The binder covered a surface of a bacterial HicA family toxin, from a type II toxin-antitoxin system, made up of two helix ends and their neighbouring loops. Every structure and binding outcome below was computed, and none comes from measurement.

Target sequence: MPKDFYPELSRLLREAGWGPVSGGKGSHEKWRHPDQAHALLVPRSKSRHTANGILKQAGLPKTF

Starting antibody Fv: VH: QVQLVQSGAEVKKPGSSVKVSCKASGGTFSIRFISWVRQAPGQGLEYLGWILPGDDYTKYNEKFKGRVTITADKSTSTAYMELSSLRSEDTAVYYCARKDSDEYYGTVKVYWGQGTMVTVSS VL: DVVMTQSPLSLPVTLGQPASISCRSSQSALRFGGDTQLYWFQQRPGQSPRRLIYKASNRDSGVPDRFSGSGSGTDFTLKISRVEAEDVGVYYCMQSRHGLRTFGQGTKLEIK

The predicted pose of the binder on its target:
């Protein structure tokens, strides 16, 4: 089974200028970028499908 | 109306530090990114980094290798940029900048402080 | 790191004539499934920079329609259809797709 995708997802988001901020919702972290109006809601438990979905919301290519 | 007012010009010796302030008025301070940019005399623009004041989310230009620290004080709506171990090539005008935009209305405005001249000389 | 390369670096123009400034990004400024993260700034002598164009082709509020941006991927152009005296200054492109924002070297526009 694939391992936790969060470490590599987090690295890719940070390289693109996203960072975790306060105000997450339930089991989700909130991430912001200075050039994007929308926030990302990143679940603390992550599957390959979820990780690729978050990359898409971040405007990043599918990697997983 | 958004306004960014910076601290006054400074003259520093090599090896010292400088801390430039940027007081913001208008809009909600804690939820808007503040960026720092510098411009050496006769040269182009260079980003130093940014902060999201409410969350202390910072990102720095790796060129400065930990010499730059960006902070914010929500109670005074003031952002700060500190540059340590100053060198003569750090002589520049330092600007803060902030967006005050709503994508729903299709407009984006970027506001700049007036600039702070920092001169590093022996 | 992303390198932004402008040409020309110096642009003398006759008043009333068109001007064109090129900007090339070492990596694509296109966000996957989204906007192009490419911006144009103007800095008049003695002033703070002012943003002119956002997301490659959109004029900021209050920017005259003689300014237009175009391009995609890695190659971008700022055009001024008829240069006026107030257009004197330095023009910068900037990308915000990759890491920290990066500026081009600047293009100094002068009236000859």
């Amino acid at each position: 089974m694939p391992k936790d995708f969060y470490p590599e997802l987090s690295r890719l988001l940070r390289e693109a200028g996203w960072g975790p901020v306060s105000g997450g919702k339930g089991s989700h972290e909130k991430w912001r970028h200075p050039d994007q109006a929308h926030a990302l809601l990143v679940p603390r438990s992550k599957s390959r499908h979820t990780a690729n979905g978050i990359l898409k919301q971040a405007g990043l290519p599918k990697t997983f | 109306q958004v306004q960014l007012v910076q601290s006054g010009a400074e003259v520093k010796k090599p090896g010292s530090s400088v801390k430039v302030s940027c007081k913001a008025s208008g809009g909600t301070f804690s939820i808007r990114f503040i960026s720092w940019v510098r411009q050496a005399p006769g040269q182009g623009l260079e980003y130093l980094g940014w902060i999201l004041p409410g969350d202390d989310y910072t990102k720095y230009n790796e060129k400065f290798k930990g010499r730059v620290t960006i902070t914010a004080d929500k109670s005074t709506s003031t952002a700060y940029m500190e540059l340590s171990s100053l060198r003569s090539e750090d002589t520049a005008v330092y600007y803060c900048a902030r967006k005050d935009s709503d994508e729903y209305y299709g407009t984006v405005k970027v506001y700049w402080g007036q600039g702070t001249m920092v001169t590093v000389s022996s | 790191d992303v390198v932004m390369t402008q040409s020309p670096l110096s642009l003398p123009v006759t008043l009333g004539q068109p001007a064109s400034i090129s900007c090339r990004s070492s990596q694509s400024a296109l966000r996957f499934g989204g906007d192009t993260q490419l911006y144009w700034f103007q800095q008049r002598p003695g002033q703070s920079p002012r943003r002119l164009i956002y997301k490659a082709s959109n004029r900021d509020s209050g920017v005259p329609d003689r300014f237009s941006g175009s391009g995609s991927g890695t190659d971008f152009t700022l055009k001024i259809s008829r240069v006026e005296a107030e257009d004197v200054g330095v023009y910068y492109c900037m990308q915000s797709r990759h890491g920290l924002r990066t500026f081009g070297q600047g293009t100094k526009l002068e009236i000859k």

Numbering is sequential along each chain. Binder residues are marked VH or VL, and unmarked residues belong to the target. Initially, VH Phe33 and VH Trp50 met Pro34, while VH Lys99, VL Ser96 and VL Arg101 engaged Asp35. Each trial was compared with the parent sequence, the best design up to that point.

Trial 1 combined VH Y57F/VL R31K. VH Tyr57 had hydrogen-bonded to the Gly17 and Gly19 backbones and lain against Trp18, while VL Arg31 touched Gly59. Our model estimated that the pair boosted binding, and both substitutions were kept. VH Phe57 still covered Trp18 and Gly19, VL Lys31 had no stable partner, and VL His98 reached Ala16. The tyrosine hydroxyl appeared dispensable, although neither substitution could be credited alone.

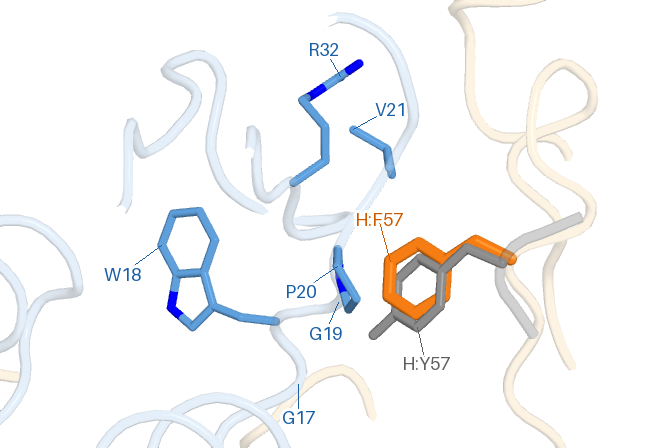
VH Y57F near target Gly17, Trp18 and Gly19, with the old side chain gray, the new one orange and target residues blue. Here and below, any dashes link polar atoms that lie close in one sampled model; the text follows the consensus of the predictions, so the two can differ.

Trial 2 introduced VL G99L at a glycine that grazed His33, Pro34 and Asp35. Per the model, it probably impaired recognition severely. The leucine only brushed Glu15 to Gly17, and VL Ser96 lost its hydrogen bond to Asp35, suggesting that an added side chain disturbed the seating of this loop.

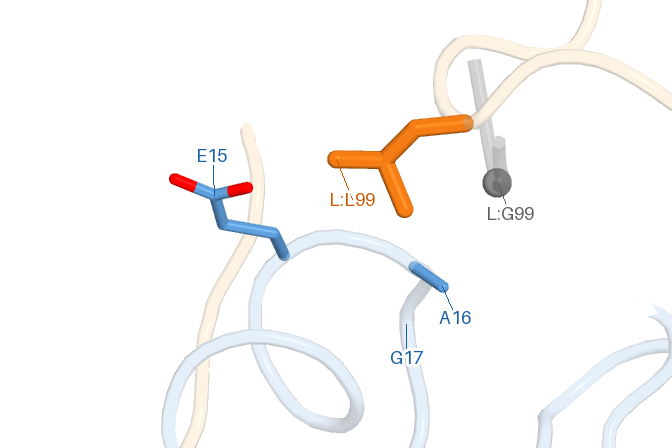
VL G99L near target Glu15, Ala16 and Gly17, with the old binder laid onto the new pose.

Trial 3 paired VH D55Y/VL H98G. VH Asp55 had touched Val21 and hydrogen-bonded to Ser22, and VL His98 rested on Ala16. The variant was predicted to bind more weakly than the parent sequence. The tyrosine contacted Val21 and Ser22 without hydrogen bonds, and the glycine scarcely reached Ala16. Either loss could have been responsible.

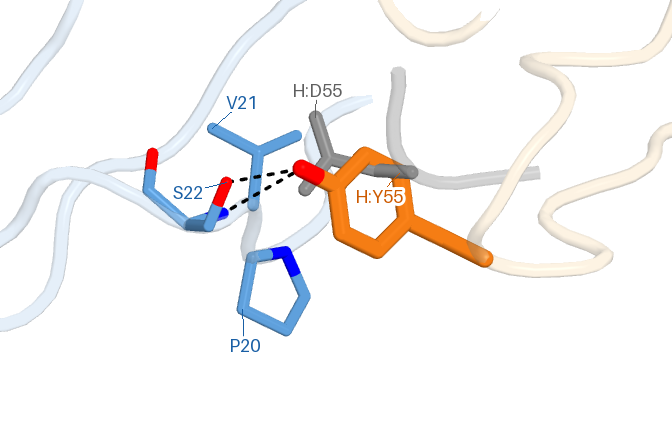
VH D55Y near target Pro20, Val21 and Ser22.

Trial 4, VH D55V/VL F32I, replaced the same aspartate and a phenylalanine lying against Leu60. Our model estimated that binding was essentially unchanged, and the parent sequence stayed. VH Val55 met Pro20, and VL Ile32 met Gln36 and Gly59. Fresh packing here and nearby may have offset the lost hydrogen bonds to Ser22.

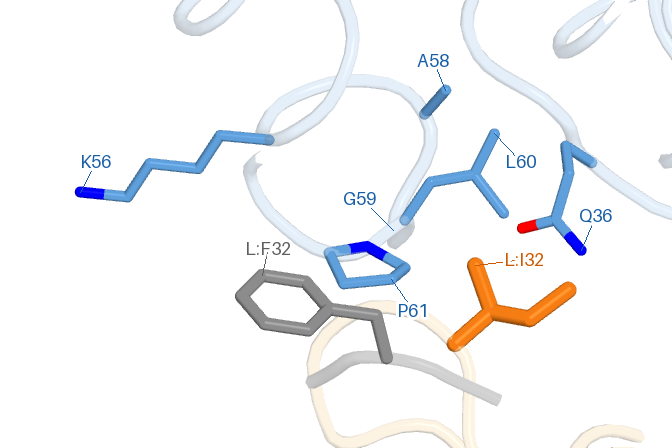
VL F32I near target Gln36, Gly59, Leu60 and Pro61.

Trial 5 made VH W50P/L52I, where the tryptophan had contacted Pro34 and the leucine Val21 and Arg32. Per the model, the pair probably caused a large loss of recognition. No reliable pose emerged, so contacts could not explain it. Proline removes both a broad ring and a backbone hydrogen-bond donor, which might have deformed the site.

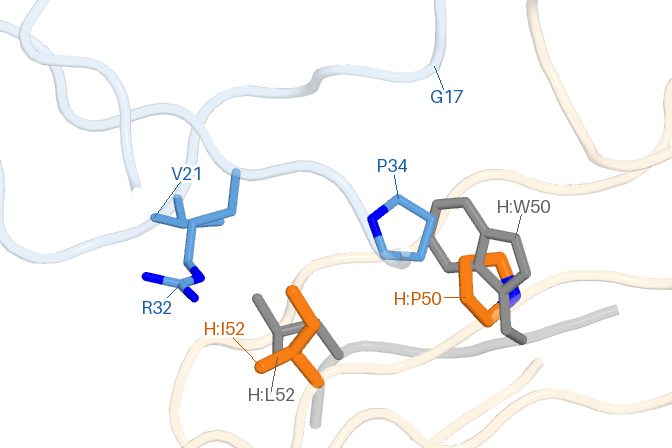
VH W50P/L52I near target Gly17, Val21, Arg32 and Pro34.

Trial 6, VH E103R/VL K55I, altered residues in marginal contact with Ala37 and Asp35, respectively. The variant was computed to be a weaker binder than the parent sequence. Neither new side chain held a contact, and VL His98 left Ala16. With so little direct contact involved, the cause remained unclear.

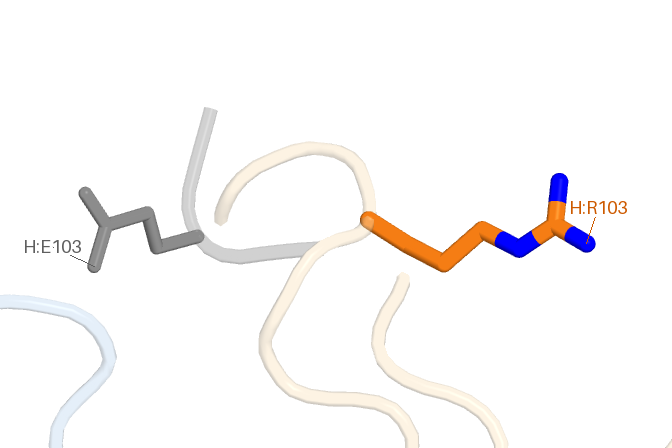
VH E103R, with the old binder laid onto the new pose and no target residue close enough to draw.

Trial 7 placed VL G99Y at the glycine bordering His33 to Asp35. Our model estimated that it diminished binding. The tyrosine merely skimmed Arg14 to Gly17, and VH Lys99 lost its hydrogen bond to the Pro34 backbone. Because the smaller leucine had fared worse, bulk alone seemed an incomplete explanation, and glycine's backbone freedom may also have mattered.

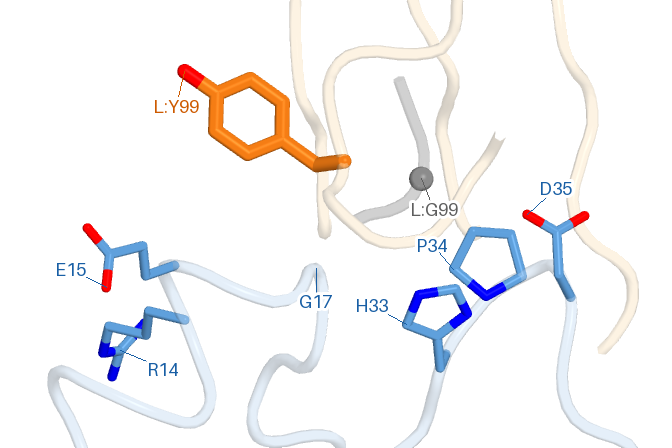
VL G99Y near target Arg14, Glu15, Gly17 and His33 to Asp35.

Trial 8 combined VH F33V/VL H98F. VH Phe33 had spanned Arg32, His33 and Pro34, and VL His98 touched Ala16. Per the model, recognition was probably greatly impaired. The complex could not be placed with confidence. Loss of the VH ring was a plausible cause, but was inseparable from the VL substitution.

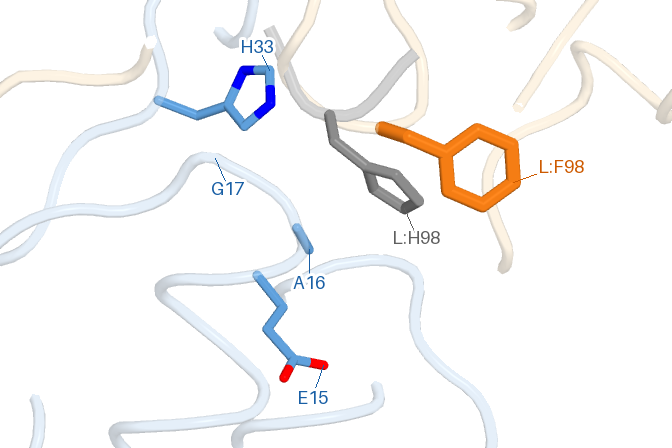
VL H98F near target Glu15, Ala16, Gly17 and His33.

Trial 9, VH F33L/E103T, replaced that same ring and the glutamate at the edge of Ala37. The variant was a weaker predicted binder than the parent sequence. The leucine retained only Pro34, the threonine stayed peripheral, and the pose shifted. New salt bridges from VH Asp55 to Lys30 and Arg32 apparently did not compensate, consistent with the flat ring helping to position the binder.

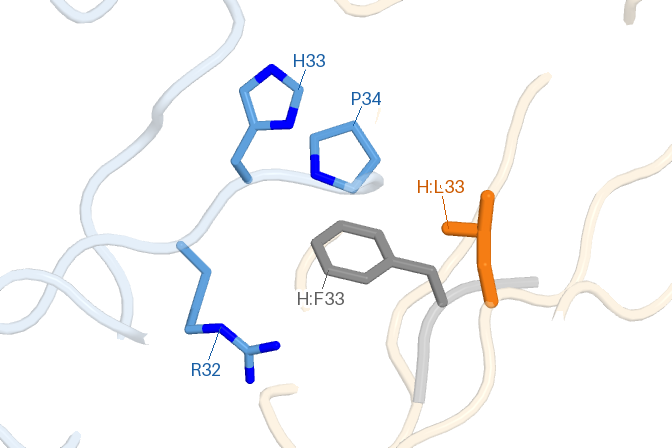
VH F33L near target Arg32, His33 and Pro34.

Trial 10 made VL H98N at the histidine resting on Ala16. Our model estimated that it boosted binding, and it was carried forward. The asparagine kept that contact, while VH Ile31, VH Trp50 and VH Leu52 gained packing on Val21, Gly17 and Gly19, respectively. A compact polar side chain may have let VH settle more snugly, even as VH Asp55 lost its bond to the Ser22 backbone.

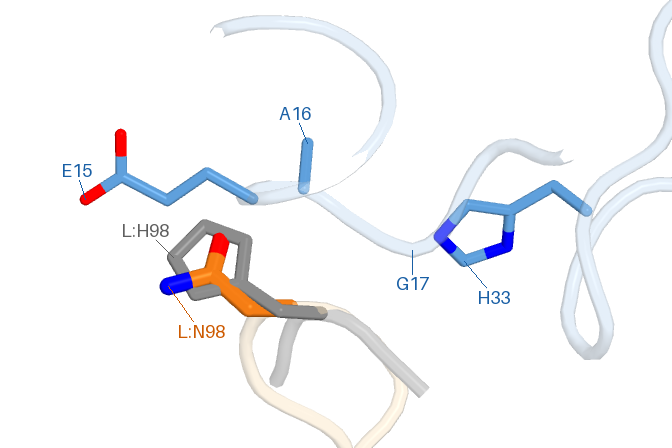
VL H98N near target Glu15, Ala16, Gly17 and His33.

Trial 11, VL Y39F/S96G, changed two hydroxyl-bearing residues beside Asp35. The tyrosine had grazed it and the serine had hydrogen-bonded to it. Per the model, the pair probably impaired recognition. The phenylalanine lay against Asp35, but the glycine offered no replacement bond, likely leaving the carboxylate short of polar partners.

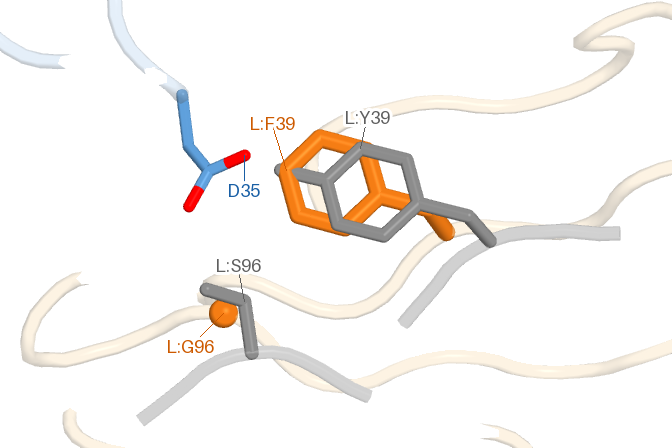
VL Y39F/S96G near target Asp35.

Trial 12 paired VH K99S/VL G33N. The lysine had hydrogen-bonded to the Pro34 backbone, and the glycine hardly reached Gly59. The variant was predicted to bind more strongly than the parent sequence and replaced it. VH Ser99 sat against Pro34 and VL Asn33 against Gly59. VH Ser101 and VL Phe32 gained hydrogen bonds to the Gln36 and Gly59 backbones, respectively. Both loops seemed to fit more closely, though their contributions were not separated.

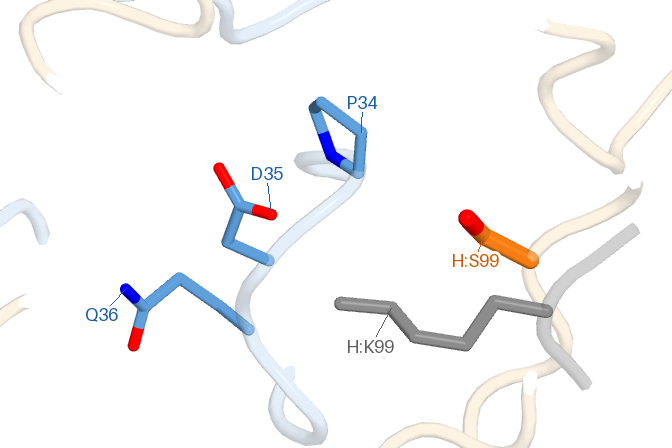
VH K99S near target Pro34, Asp35 and Gln36.

Trial 13 made VL K55T/N98I. The lysine had brushed Asp35 and Gln36, and the asparagine contacted Ala16. Our model estimated that the pair diminished binding. The threonine made no lasting contact and the isoleucine only skimmed Glu15 and Ala16, perhaps because a branched hydrophobic side chain fitted that helix end poorly.

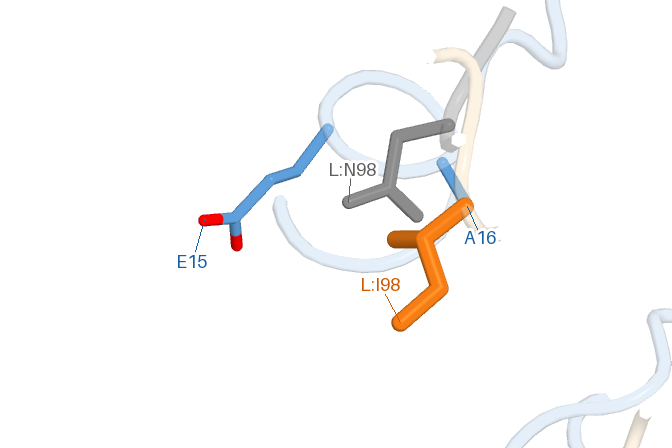
VL N98I near target Glu15 and Ala16.

Trial 14 introduced VH W50V at the tryptophan bridging Gly17 and Pro34. Per the model, it probably weakened recognition. The valine held neither contact, and VH Phe57 came away from Trp18 and Gly19. The large indole thus appeared both to fill space and to support neighbouring packing.

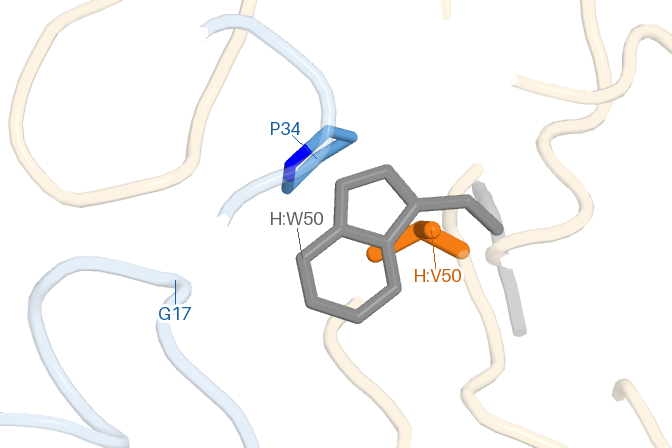
VH W50V near target Gly17 and Pro34.

Trial 15, VH F33N/K59D, replaced the ring covering Arg32 to Pro34 and a lysine hydrogen-bonded to the Glu15 backbone. The variant was predicted to be a far weaker binder than the parent sequence. Without a dependable pose, the reasons were conjectural: aromatic packing was removed, and the aspartate may have repelled Glu15.

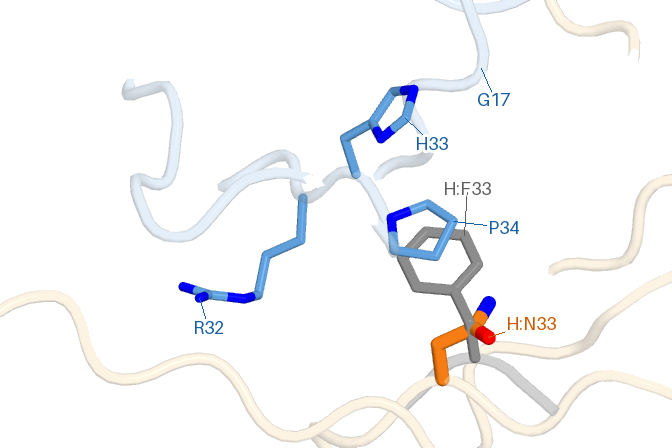
VH F33N near target Gly17, Arg32, His33 and Pro34.

Trial 16 combined VH S30R/D55N. The serine had lightly touched Ser22, while the aspartate by now contacted Pro20 and formed a salt bridge with Arg14. Our model estimated that the pair sharply diminished binding. The arginine found no steady partner, and the asparagine hydrogen-bonded to the Pro20 backbone. Losing the salt bridge may have mattered, as the parent sequence that tolerated valine here had lacked it, but the added arginine could also have contributed.

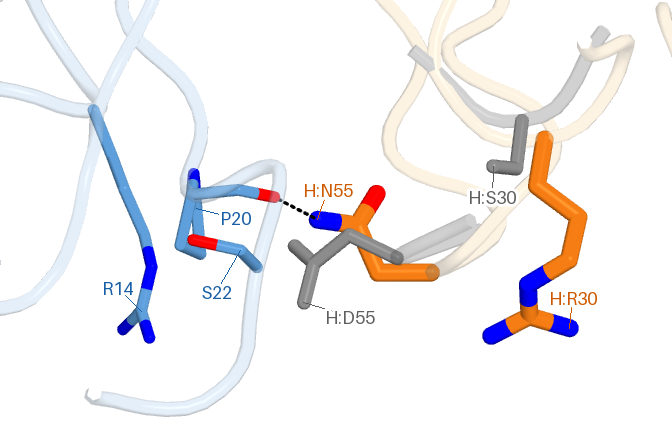
VH S30R/D55N near target Arg14, Pro20 and Ser22.

The best design came from trial 12 and carried VH Y57F/K99S and VL R31K/G33N/H98N. It was predicted to bind far better than the start, with moderate confidence in its interface.

Final sequence: VH: QVQLVQSGAEVKKPGSSVKVSCKASGGTFSIRFISWVRQAPGQGLEYLGWILPGDDFTKYNEKFKGRVTITADKSTSTAYMELSSLRSEDTAVYYCARSDSDEYYGTVKVYWGQGTMVTVSS VL: DVVMTQSPLSLPVTLGQPASISCRSSQSALKFNGDTQLYWFQQRPGQSPRRLIYKASNRDSGVPDRFSGSGSGTDFTLKISRVEAEDVGVYYCMQSRNGLRTFGQGTKLEIK

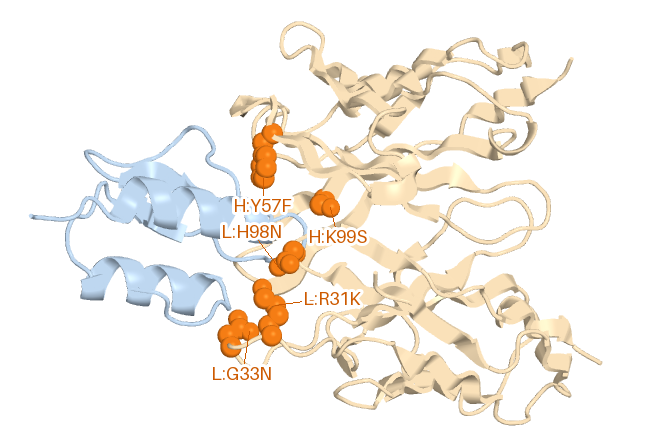
The final complex, with the target pale blue, the binder pale orange and side chains that differ from the start as orange spheres.

Overall, the predictions favored aromatic residues at VH 33 and VH 50 around Pro34, with VH Phe57 over Trp18 and Gly19. They favored polar partners for the target's charges: VL Ser96 and VL Arg101 for Asp35, VH Asp55 for Arg14, and VH Glu103 for Arg32. Asparagine was preferred at VL 98 beside Ala16, as was the combination of a small serine at VH 99 with VL Asn33 at Gly59. Single substitutions argued against replacing VL Gly99 with a large side chain or shrinking VH Trp50. Paired substitutions argued, less directly, against losing the ring of VH Phe33, replacing VL Lys55 or removing the hydroxyls around Asp35.